Mutating a minibinder against ribosomal protein bS6

The target was small ribosomal subunit protein bS6 from Chloroflexota.

Target sequence: MHSKPGGQCGGQFSLERTLSATGGDLAISLRDYELVVILNPEIGDDLVGESLDRLQQTIATRGGEVVESNPWGRRRLAYPISRHLEGNYVVSQIKLDPGQVPGLESSLRISEDVIRHLIIRTDQ

Starting binder sequence: DEKAIIDALIKAAQEAAREGKSRSEIEKAAKKFEESISKWFSPEEAKKFARYFILLVKLLKEN

Backbone model:
Amino acid sequence: MHSKPGGQCGGQFSLERTLSATGGDLAISLRDYELVVILNPEIGDDLVGESLDRLQQTIATRGGEVVESNPWGRRRLAYPISRHLEGNYVVSQIKLDPGQVPGLESSLRISEDVIRHLIIRTDQ
Amino acid sequence: DEKAIIDALIKAAQEAAREGKSRSEIEKAAKKFEESISKWFSPEEAKKFARYFILLVKLLKEN
């Protein structure tokens, strides 16, 4: 009988395999999400970039990434949200560990820049 | 073009949220919206906008 059964021998690879397995064990499991926010309309258009930069930093701190942000622009609301009659819509595609989603939602909930938010997973 | 579709999406979602439409009514409206725009977009893009409609209604119904 061989001293190296096929299943066990299939794992004896170079240092690169060892590093890959170690990296895989430590890697954050990122999933694709769409983040829809309605920004406070009192934020001037020239300051929206700063608000989006703060959002990107919050996501990056949680190990995520903002892939793309698509400003949809200011839209009149059919009814007031937090005393506002319009909102500034931004739809972003992000990557984030599902375990970090509740923390991101908490951060958005207390943000004065965001009057509404919704995070939706898109890769399933 | 996409900007016009986004405008229509948001207006329709605002109306549905204001009227308090049920989940099944919202899904039905989303399918009709998808069919209306499918001549302008690929089936995959049309389904994406239909998904956005449902999500926007949910977003706007939250107080």

Every structure and effect described here was predicted by computer, and no binding was measured.

1. The first mutant combined Q14I and L55M, and it was predicted to bind far more tightly than the start, which had no reliable bound position. Now I14, in the binder's first helix, lay against the target's R76, L77 and A78, while M55, in the third helix, met the target's V36 and I120. Replacing a polar amide with a hydrocarbon plausibly suited the first patch, and flexible methionine the second, though the credit could not be divided. This became the working design.

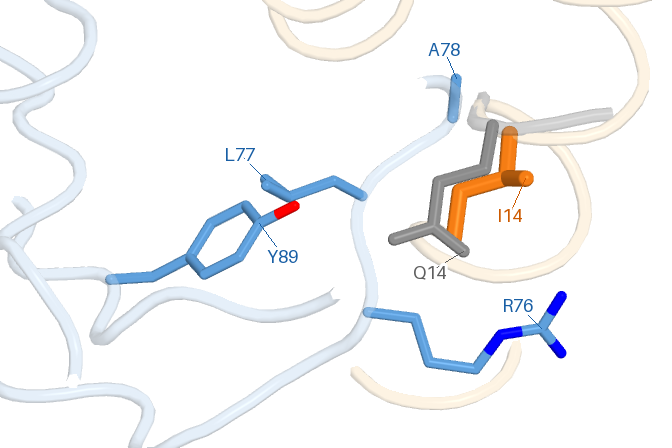
Q14I near target R76, L77, A78 and Y89, with the old side chain gray, the new one orange and target residues blue. Here and below, any dashes link polar atoms that lie close in one sampled model; the text goes by what most predictions agree on, which may be fewer bonds.

2. Together, I6V, D7E, M55S and L59V were predicted to be very harmful, and the model could no longer place the binder with confidence. In the working design, I6 touched target W72, D7 formed a salt bridge with target R75, and L59 nestled among target V36, I38, R116, H117 and L118. Glutamate kept the charge, but the other mutations all shortened side chains that had packed against the target, probably leaving gaps.

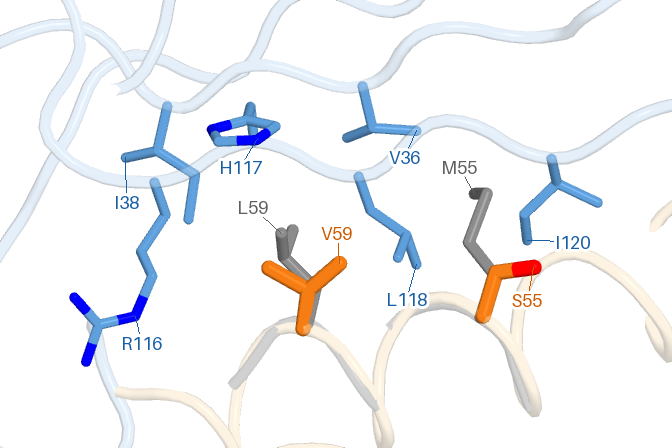
L59V and M55S laid onto the earlier pose, with target V36, I38, R116, H117, L118 and I120.

3. With I14V and L59Q, the binder was predicted to bind much more weakly, and its pose became uncertain. Valine offered less reach toward the target's R76 to A78 stretch, and glutamine brought an amide to the greasy surface around target V36 and I38. Burying an amide without hydrogen-bond partners is costly, though either mutation could have been responsible.

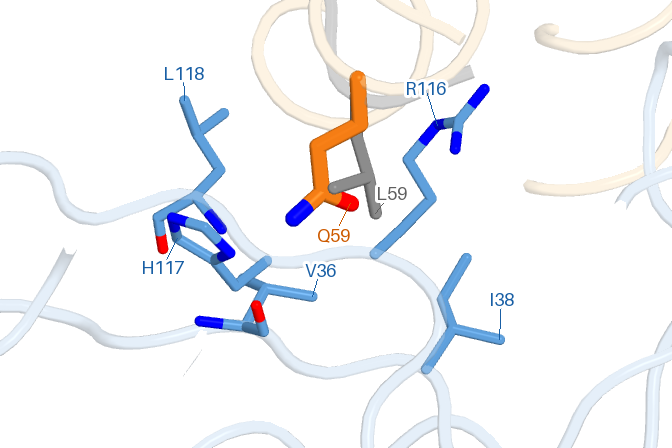
L59Q laid onto the earlier pose, with target V36, I38, R116, H117 and L118.

4. The pair M55E and L56A was also predicted to be severely harmful, leaving no dependable complex. Glutamate put a charge where methionine had covered target V36 and I120. Alanine removed most of a leucine that had rested on the target's aromatic W72 and Y89, so the third helix likely lost grip at both positions.

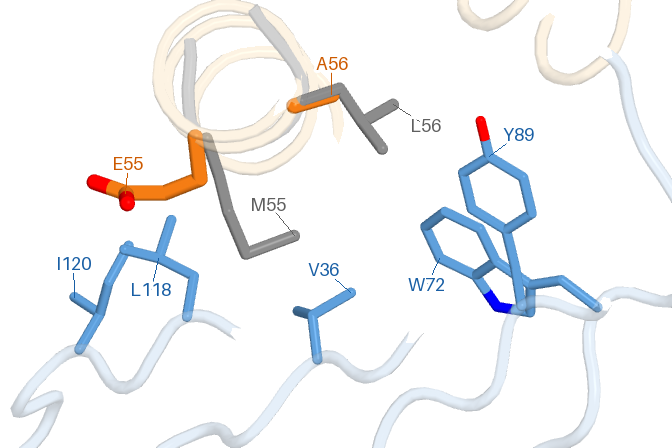
M55E and L56A laid onto the earlier pose, with target V36, W72, Y89, L118 and I120.

5. Next came M55K with L60M, a mutant predicted to bind far more weakly. No convincing pose remained. Lysine is long and flexible like methionine, but its charged tip seemed a poor match for target V36 and I120. L60 had leaned on target L77, and although methionine was the milder substitution, its effect could not be separated.

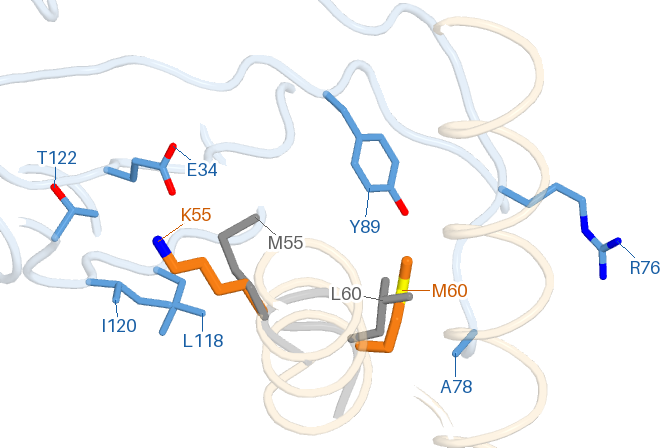
M55K and L60M laid onto the earlier pose, with target E34, Y89, L118 and I120 among the residues drawn.

6. D7R, K58W, L59E and L60F were predicted to do great harm as a group, and the binding mode was lost. Arginine at 7 would face target R75 with a like charge, where aspartate had attracted it. Glutamate at 59 would sit by nonpolar target V36 and I38. Bulky rings also replaced K58 and L60, which had touched target L118 and L77 respectively, and may have crowded the interface.

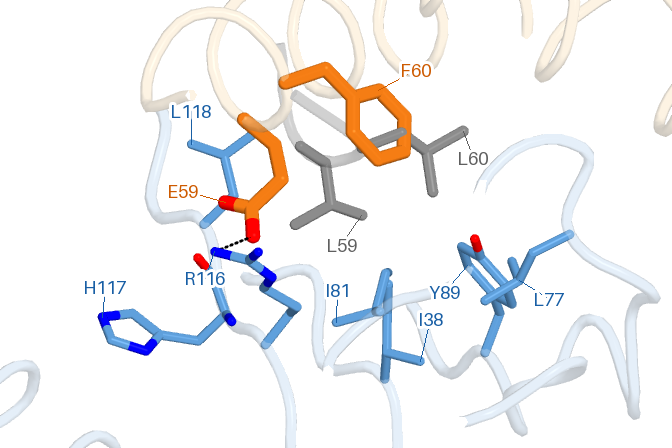
L59E and L60F, with target I38, L77, I81, Y89, R116, H117 and L118.

7. A mutant carrying I10L, R18A, Y52L and L59Y was predicted to bind much more weakly, without a settled position on the target. I10 had packed against target R75 and Y89, R18 against target A78, and Y52 against target W72 and E34, also hydrogen bonding to that glutamate. Tyrosine at 59 may have been too large for the leucine's niche, but with so much altered, the cause stayed open.

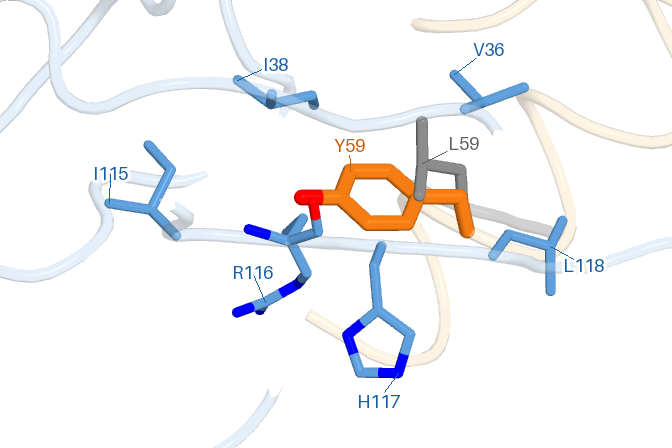
L59Y laid onto the earlier pose, with target V36, I38, I115, R116, H117 and L118.

8. The prediction for I6R, D7Y, I10E and L60S was one of severe harm, with no trustworthy pose. Charged residues replaced the isoleucines that had covered target W72, R75 and Y89. Tyrosine could not keep the salt bridge to target R75, and serine offered little to target L77. Much of the first helix's binding face had probably been stripped away.

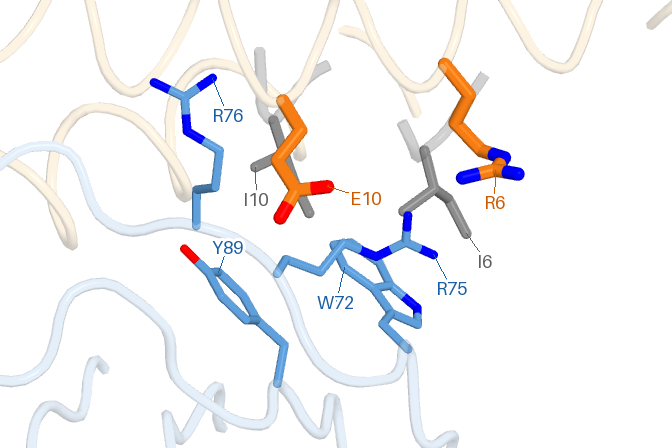
I10E and I6R laid onto the earlier pose, with target W72, R75, R76 and Y89.

9. At the binder's two ends, D1S and N63Q were predicted to be helpful. Position 1 had no lasting contact with the target before or after. N63 had only grazed target R116, whereas Q63 made a hydrogen bond involving the backbone with target Y79. That bond may have steadied the tail, though it did not establish a need for glutamine. Both mutations entered the working design.

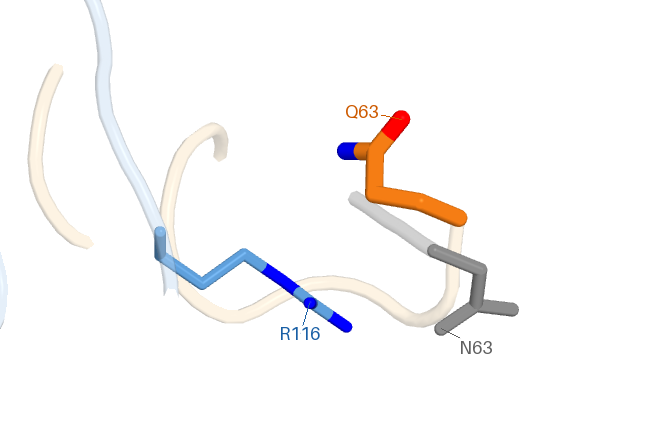
N63Q, with target R116.

10. A17V with M55L was predicted to be harmless, but brought no clear gain. The binder's A17 had just brushed target A78, and the larger valine packed against both A78 and Y79. Leucine at 55 met the same target residues as methionine now did, V36, L118 and I120. The extra contact therefore did not translate into an advantage, and neither mutation was kept.

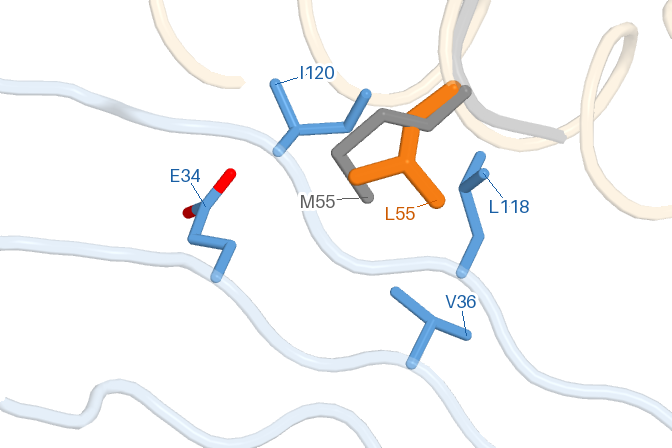
M55L, with target E34, V36, L118 and I120.

11. Combining I10V, K48R, Y52L and K58M gave a mutant predicted to bind far more tightly. K48 had made no steady contact, but R48 formed a salt bridge with target E34 and rested on target Q93. L52 gave up tyrosine's hydrogen bond to E34 while still packing against target E34, W72 and V91. One reading is that arginine took over as the glutamate's polar partner, leaving leucine to do the packing. Y52L had also appeared in mutant 7, so its fate there evidently depended on the accompanying mutations.

Other contacts shrank. V10 kept target W72 and R75 but lost Y89, and M58 hardly reached target L118, which lysine had packed against. The binder's I14 also let go of target L77, and L56 of target W72. No single mutation could be credited, and all four passed into the working design.

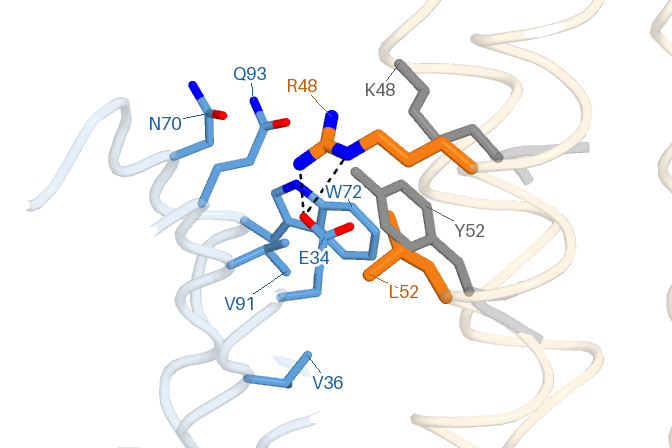
Y52L and K48R, with target E34, V36, N70, W72, V91 and Q93.

12. I14M, A17E, L52N and L59M were together predicted to weaken binding greatly, and the pose was no longer well defined. Asparagine made position 52 polar beside target W72 and V91. Glutamate added bulk and charge where A17 now had a backbone hydrogen bond with target Y79. The methionines stayed nonpolar, but may not have reproduced the fit of I14 on target R76 and A78, or of L59 in its niche.

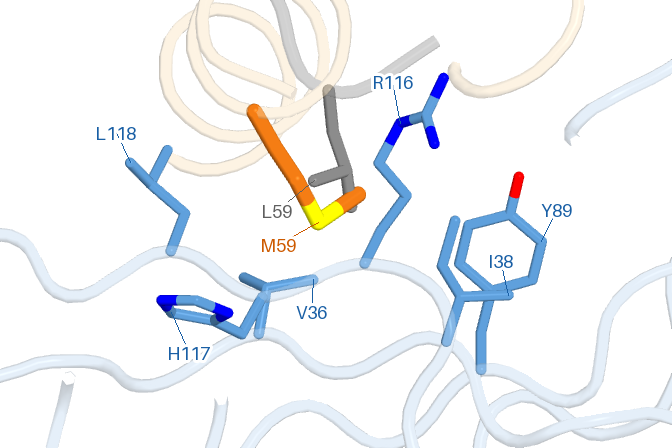
L59M, with target V36, I38, Y89, R116, H117 and L118.

13. M55L returned alongside E62P, and the pair was predicted to be harmful. The complex persisted, but L55 kept only target L118 and I120, losing methionine's contacts with E34 and V36. P62 lay against target Y79 as glutamate had. The binder's L56 regained target W72, while A17 lost its bond to Y79 and R48 its packing on Q93. Since leucine had been tolerated in mutant 10, the cost might have come from the rigid proline or from the newer surroundings of position 55.

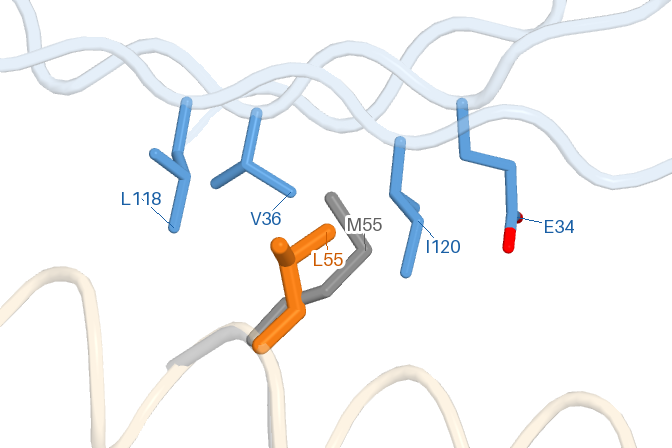
M55L, with target E34, V36, L118 and I120.

14. The mutant with E44S, M55L, L56K and E62P was predicted to bind far more weakly than the working design, and could not be placed reliably. It added two mutations to the previous pair. E44 had no stable target contact, so the likelier source of the further damage was K56, a charged residue where leucine had covered target Y89.

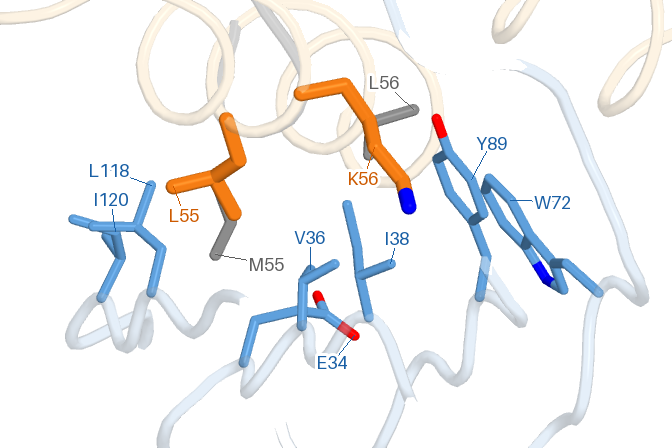
M55L and L56K laid onto the earlier pose, with target V36, W72, Y89, L118 and I120 among the residues drawn.

15. For A17V, I26V, L52E and M55L, the predicted effect was very harmful, with no credible bound arrangement. A17V and M55L had been harmless together in an earlier background, and I26, in the second helix, had no regular contact with the target. Suspicion therefore fell on E52, which would bring a negative charge next to target E34 and onto the nonpolar W72 and V91.

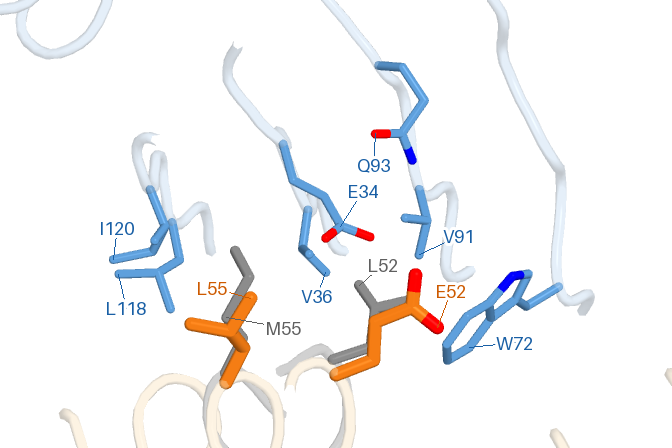
L52E and M55L, with target E34, V36, W72, V91, Q93, L118 and I120.

16. V10A and R18I yielded a binder predicted to hold much more weakly, its position unresolved. Alanine would cover less of target W72 and R75 than valine had. R18 sat near the like-charged target R76, yet it hydrogen bonded to the backbone of target L77 and A78, packed on A78 and had a backbone bond with Y79. Isoleucine removed the repulsion but has no side-chain donors, which may have been a poor trade.

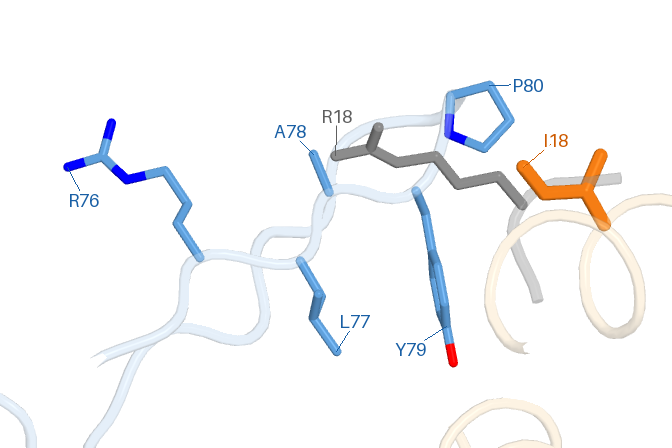
R18I, with target R76, L77, A78, Y79 and P80.

17. I6W with L59R was predicted to be highly harmful, and again no firm pose emerged. Tryptophan was much bulkier than the isoleucine that had touched target W72. Arginine at 59 would push a positive charge toward nonpolar target V36, I38 and L118, close to the target's own R116. Either crowding or charge could have explained the loss.

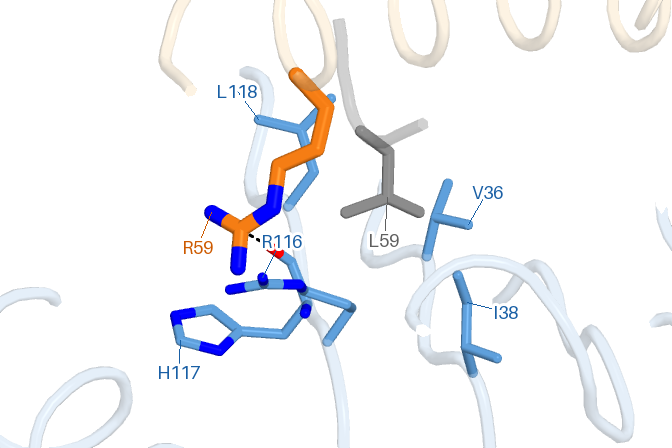
L59R, with target V36, I38, R116, H117 and L118.

The best design overall was mutant 11, which carried D1S, I10V, Q14I, K48R, Y52L, L55M, K58M and N63Q. It had a confidently modelled interface and was predicted to bind far more tightly than the start.

Final binder sequence: SEKAIIDALVKAAIEAAREGKSRSEIEKAAKKFEESISKWFSPEEAKRFARLFIMLVMLLKEQ

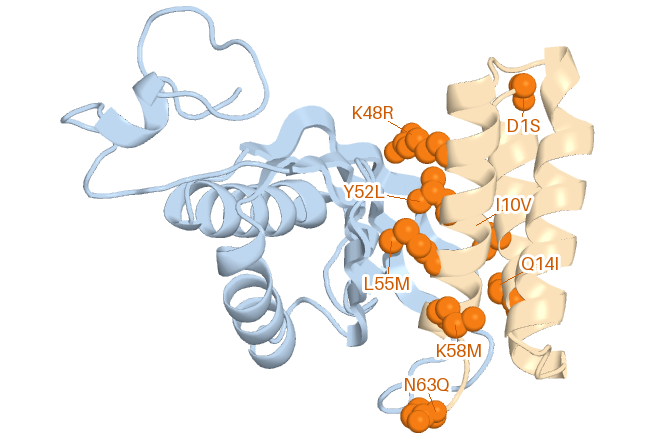
The final complex, with the target pale blue, the binder pale orange and side chains that differ from the start as orange spheres.

So what did this target want? The predictions favored medium-sized nonpolar side chains along the binder's third helix: L52 on target W72 and V91, M55 on V36, L118 and I120, L56 on Y89, L59 among V36, I38 and R116 to L118, and L60 on L77 and Y89. From the first helix, they favored I6, L9 and V10 against target W72, and I14 against target R76 and A78.

Around that core, the favored design paired D7 with target R75, paired R48 and R51 with target E34, and used R18 to hydrogen bond to the target's loop backbone. The predictions argued against charged or small polar residues at the packing positions, trimming those side chains to alanine, and giving up D7 or R18. Every mutant that replaced L59 fared much worse, but because mutations always came in groups, this and the other preferences remained inferences.